Client: How does the starting nanobody sit on its target, a nucleotidyltransferase substrate-binding family protein?

Target: MKKLDNFANCLDILKQADFELADSNDIYRMGVVGQFNLTFELAWKALQEVLRMHGVEGAETGSPREILQVGYKVGFVNDSSVWLLMLKKRNTSIHIYNEEEIDELIVFIRDSFIPAFTDLEETLQEKLIEVDEW

Starting design: QVQLQESGGGLVQAGGSLRLSCAVSGSFVHRAFLGWYRQAPGKQREFVASITLTGRTKYRDSVKGRFTISRDNAKNTVYLQMNSLKPEDTAVYYCNAVRYRSSSSSGVQRYWGQGTQVTVSS

The two are predicted to dock like this:
Amino acid sequence: MKKLDNFANCLDILKQADFELADSNDIYRMGVVGQFNLTFELAWKALQEVLRMHGVEGAETGSPREILQVGYKVGFVNDSSVWLLMLKKRNTSIHIYNEEEIDELIVFIRDSFIPAFTDLEETLQEKLIEVDEW
Amino acid sequence: QVQLQESGGGLVQAGGSLRLSCAVSGSFVHRAFLGWYRQAPGKQREFVASITLTGRTKYRDSVKGRFTISRDNAKNTVYLQMNSLKPEDTAVYYCNAVRYRSSSSSGVQRYWGQGTQVTVSS
């Protein structure tokens, strides 16, 4: 399952962000936003792949929103409101030039999104390990 | 390579308590689930408990409420507190690290300790 490894590696990079530096360095701050966007892309694609391996209907094709909804319904995604906020922020982040909106996004990444990514990565790993136990 | 070393086993009376420890070494154990399995003579090795890096736990039904798994990430050590021990808990207890990795042949990598004997007398 290469997509889970890619998601995990990308998340590790995001977790290493220096949020104090992001407060004072405009290029670094936008680097954190970029890393978030990449991590989100890899997260829902990893979710889709694990759902397909478990035979979950509705996972073969779909938008990020549809895949997240399926994942929530079957218990692979634990906090749908945080994930929908990520999707909204990802969809608008390439058009943000307002400092207040970027600052808000950085706070969400640190306090809400990284924990949610971490929970998903562990859940997907657990689902793959459970299959191997038999 | 990942190395696991258990300690804390021994002989205890029924109703008593033991605390097992497992020191984990190696550069590849982050993101690993840590846990405990046990094997009684003549039986297959069975799952006892697991804990993730963030502290989510799972337990075999027969030990829920009696056993508590915990981990100290700074020391790379996993613990199993065993209370209200019963003779049927008698087994060799194995520390375990498991992770998913696409480069392995089965996708799942498992590492085992040598085991520590727990004997519960009636």

Consultant: It lies across an acid-rich patch formed by the target's first and last helices and its chain ends. CDR1 and CDR2 mainly meet the last helix, around target E121 to I129, while CDR3 spans from M1 and D5 to D132. Numbering is sequential along each chain. All structures and outcomes here are computed, and none is a binding measurement.

Client: Binder S102, in CDR3, rests against target M1 and K2 and hydrogen-bonds to D5. Is complex formation predicted to be favoured or disfavoured by S102->H?

Consultant: Disfavoured. The mutant has no reliable placement on the target. A ring may be too bulky where serine's small hydroxyl reaches D5.

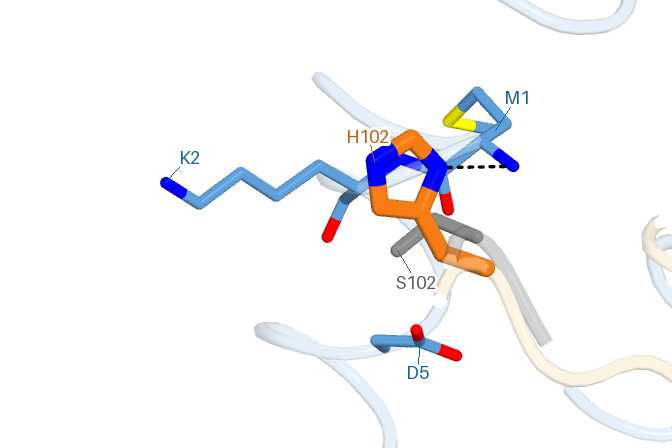
S102->H beside target M1, K2 and D5, with the old side chain gray, the new one orange and target residues blue. Only one of the repeated predictions is pictured each time, with dashes for its possible hydrogen bonds; the text follows the consensus of the predictions, so the two can differ.

Client: Binder F33, in CDR1, lies against target E122, Q125, E126 and I129. Would F33->Y be expected to improve our hit?

Consultant: No, it's a large setback, with no trustworthy model of the complex. The ring's niche may lack room for an added hydroxyl.

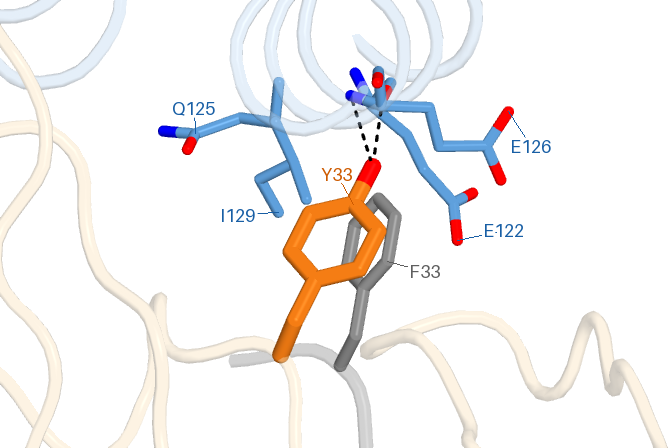
F33->Y with target E122, Q125, E126 and I129.

Client: Back at binder S102, with its bonds to target D5, does S102->R help or hurt the prediction?

Consultant: It hurts, and the docking becomes uncertain. Arginine could in principle pair with D5, but this result and histidine's suggest that small size matters more here.

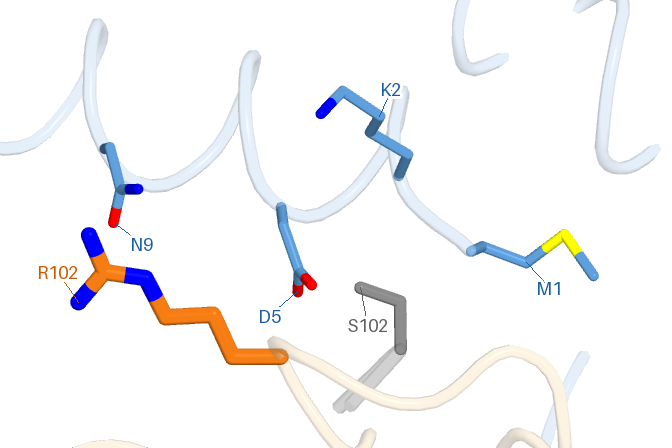
S102->R with target M1, K2, D5 and N9.

Client: Binder R99, in CDR3, only grazes target Q125 and I129. Is R99->Y likely to strengthen predicted binding?

Consultant: Yes, greatly, and this mutant becomes the working design. Tyrosine still just grazes those residues, while binder H30 gains contact with target D12. That hardly explains so large a gain, though the ring might brace the loop.

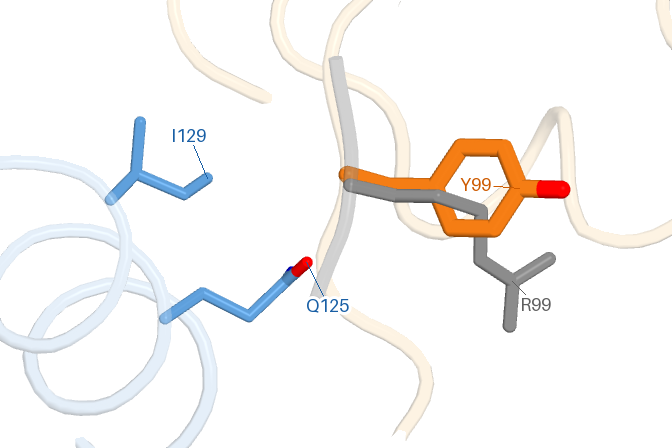
R99->Y near target Q125 and I129.

Client: With Y99 in place, take F33->Y again, at the ring lying on target E122, Q125, E126 and I129. Is the mutant predicted to bind more tightly or loosely than the working design?

Consultant: Much more loosely, again without a dependable docking. The same result in both backgrounds points to a local problem with the hydroxyl.

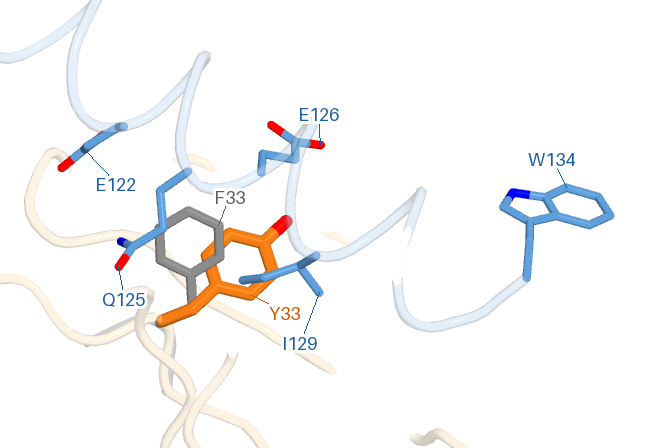
F33->Y with target E122, Q125, E126, I129 and W134.

Client: Binder S105 and Q109, in CDR3, make no lasting target contact. Do S105->G and Q109->N together favour or disfavour the modelled complex?

Consultant: They favour it, and both join the working design. Neither new residue holds the target, but binder R101 now lies against target D5, forms a salt bridge with it and hydrogen-bonds to N9. The loop may settle differently, though neither mutation can be credited alone.

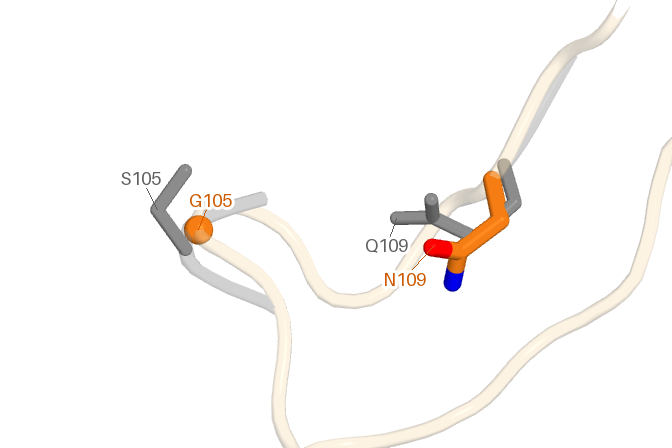
S105->G and Q109->N, with no target residue close enough to draw.

Client: Binder Y99 only brushes target Q125 and I129. Would swapping in the Y99->G mutant be a predicted improvement?

Consultant: No, a major setback, leaving no convincing placement. Glycine removes the side chain and frees the backbone, which fits the idea that this position supports CDR3.

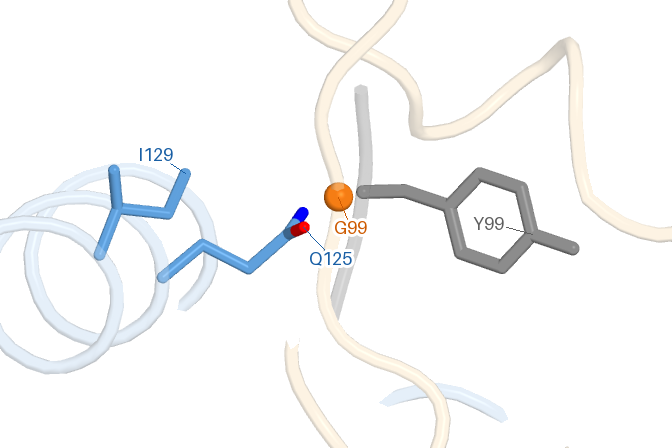
Y99->G near target Q125 and I129.

Client: Binder R31, in CDR1, touches target A8, forms a salt bridge with E121 and bonds to Q125 through its backbone. Does R31->I help or hurt in the model?

Consultant: It hurts badly, and the binder's position becomes uncertain. Isoleucine probably lacks the reach and charge needed to engage both helices.

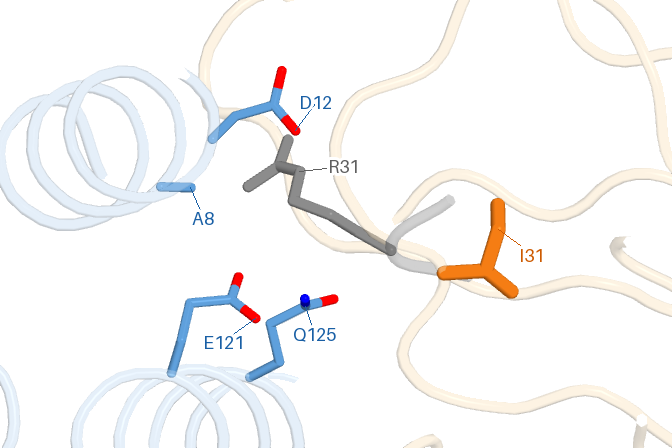
R31->I with target A8, D12, E121 and Q125.

Client: Binder S50, in CDR2, has no persistent target contact. Is S50->N likely to strengthen binding?

Consultant: No, the prediction is about neutral, so S50 stays. Asparagine finds no steady partner either. Binder L53 loses its backbone hydrogen bond to target E122, at little apparent cost.

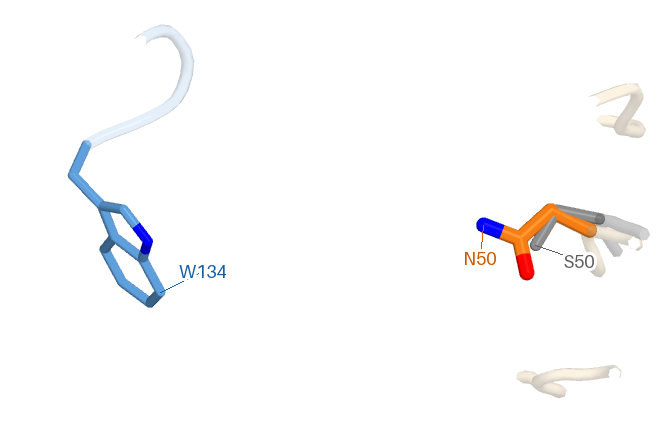
S50->N near target W134.

Client: What about F33->P, replacing the binder ring that covers target E122, Q125, E126 and I129? Is predicted binding tighter or looser?

Consultant: Far looser, with no credible docking. Proline gives up the broad aromatic face and may also distort CDR1.

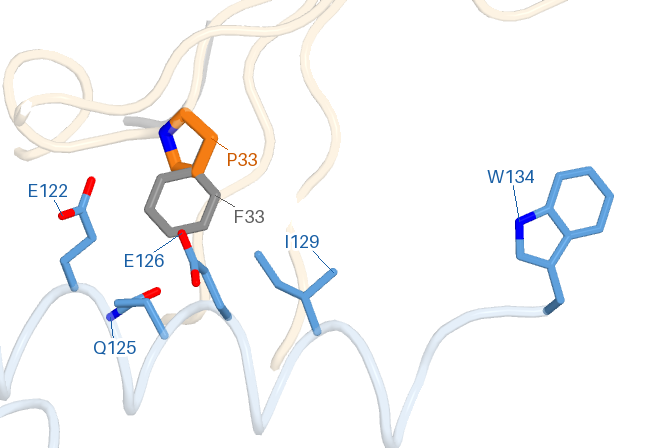
F33->P with target E122, Q125, E126, I129 and W134.

Client: Binder L53, in CDR2, offers only a backbone hydrogen bond to target E122. Is complex formation predicted to be favoured by L53->Y?

Consultant: Yes, and the working design takes it on. Tyrosine lies on target T118 and E122 and hydrogen-bonds to E121, Q125 and the backbone of E122. Binder Y100 also regains packing against Q125. A ring with a polar tip seems to suit this polar helix face better than leucine.

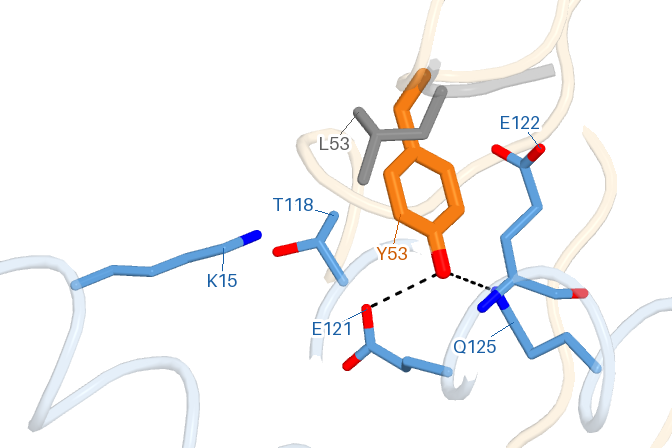
L53->Y with target K15, T118, E121, E122 and Q125.

Client: Returning to binder Y99 and its light touch on target Q125 and I129, would Y99->H be expected to improve our hit?

Consultant: No, it's a lateral change, so Y99 stays. Histidine touches just as lightly, and salt bridges appear from binder R31 to target D12 and from binder R110 to target E133, without net benefit. Both rings outperforming glycine, and tyrosine beating arginine, suggests that a ring is what matters.

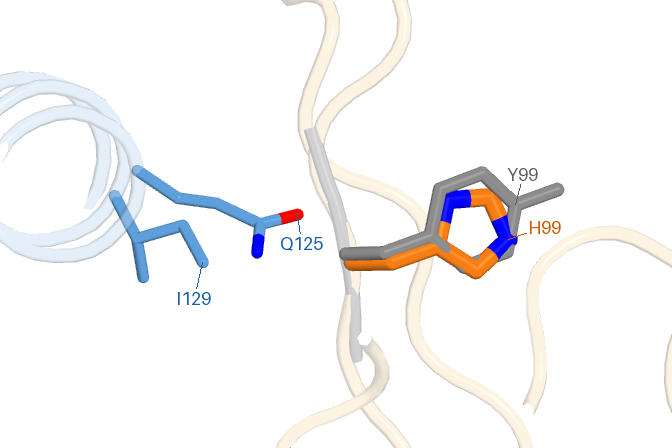
Y99->H near target Q125 and I129.

Client: Binder Y53 touches target T118 and bonds to E121, E122 and Q125, while binder R101 holds target D5 and N9. Do Y53->W and R101->S together help or hurt?

Consultant: They hurt the prediction severely. Tryptophan lies on E121, E122 and Q125 without tyrosine's hydrogen bonds, and serine scarcely reaches D5. Binder R56 regains a salt bridge to target D119, evidently too little to compensate. Lost polar bonds on both helices are a plausible cause, but the two effects can't be separated.

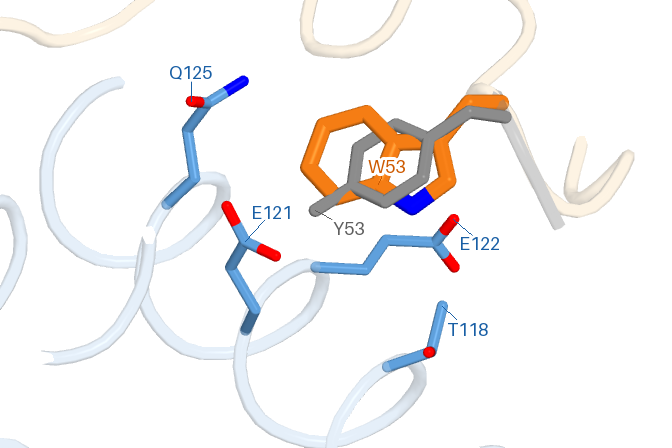
Y53->W with target T118, E121, E122 and Q125.

Client: Binder R31 now packs against target A8 and Q125, alongside its E121 salt bridge and backbone bond. Binder V108, in CDR3, rests on target I129 and D132. Are R31->N and V108->M likely to strengthen binding?

Consultant: No, they are predicted to weaken it sharply. Asparagine keeps only the backbone bond to Q125, methionine keeps only D132, and binder Y100 loses target L4. Losing arginine's reach and charge would fit the isoleucine result, but V108->M may contribute too.

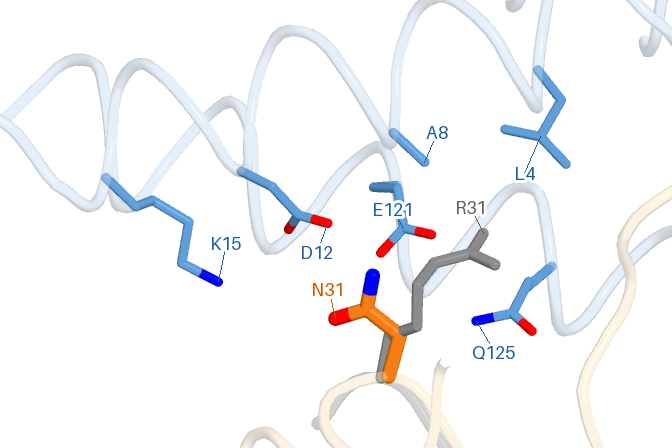
R31->N with target L4, A8, D12, K15, E121 and Q125.

Client: Binder F33 covers target E122, Q125, E126 and I129. Binder Y100, in CDR3, nestles against target M1, L4, Q125 and L128, bonding to M1's backbone and, through its own backbone, to Q125. With F33->L and Y100->W, is predicted binding tighter or looser?

Consultant: Much looser. Leucine only skims E126. Tryptophan retains M1, L4, L128 and the backbone bond to Q125, but loses the M1 hydrogen bond and the Q125 packing. Binder Y53 also loses its bond to E121 and its hold on E122. The fit along the last helix seems to loosen, though either mutation could be responsible.

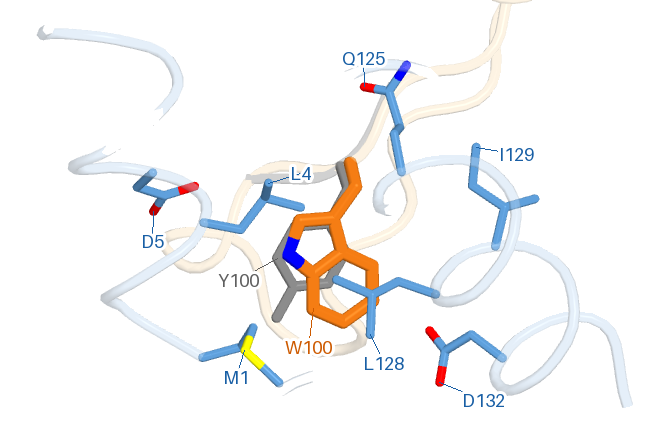
Y100->W with target M1, L4, D5, Q125, L128, I129 and D132.

Client: Which design comes out best, and what does this target want from a binder?

Consultant: The working design with L53->Y, R99->Y, S105->G and Q109->N is predicted to be far better than the start, with a confidently modelled interface.

Final design: QVQLQESGGGLVQAGGSLRLSCAVSGSFVHRAFLGWYRQAPGKQREFVASITYTGRTKYRDSVKGRFTISRDNAKNTVYLQMNSLKPEDTAVYYCNAVYYRSSSGSGVNRYWGQGTQVTVSS

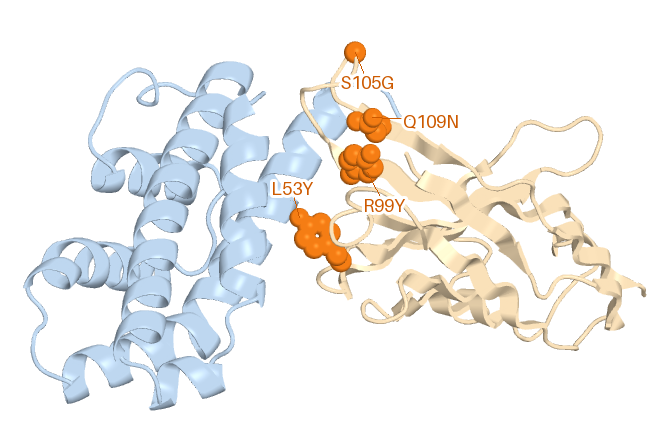
The whole final complex, with the target pale blue, the binder pale orange and side chains that differ from the start as orange spheres.

Consultant: The predictions favour aromatic rings along the target's last helix: binder F33 over E122 to I129, Y53 bonding to E121 and Q125, and Y100 against M1, L4 and L128. They favour arginines meeting its acids, with binder R31 at E121 and R101 at D5, and a small polar residue at binder position 102. Binder T52, T54 and R56 also hold target E122, though no mutant tests them.

Positions with little contact matter too. The models prefer a ring at binder position 99, and the G105 and N109 pair within CDR3. They argue against larger residues at 102, glycine at 99, and the replacements tried for F33 and R31, even one as modest as F33->Y. Tryptophan at 53 or 100, serine at 101 and methionine at 108 also warrant caution, although each appears only alongside another mutation.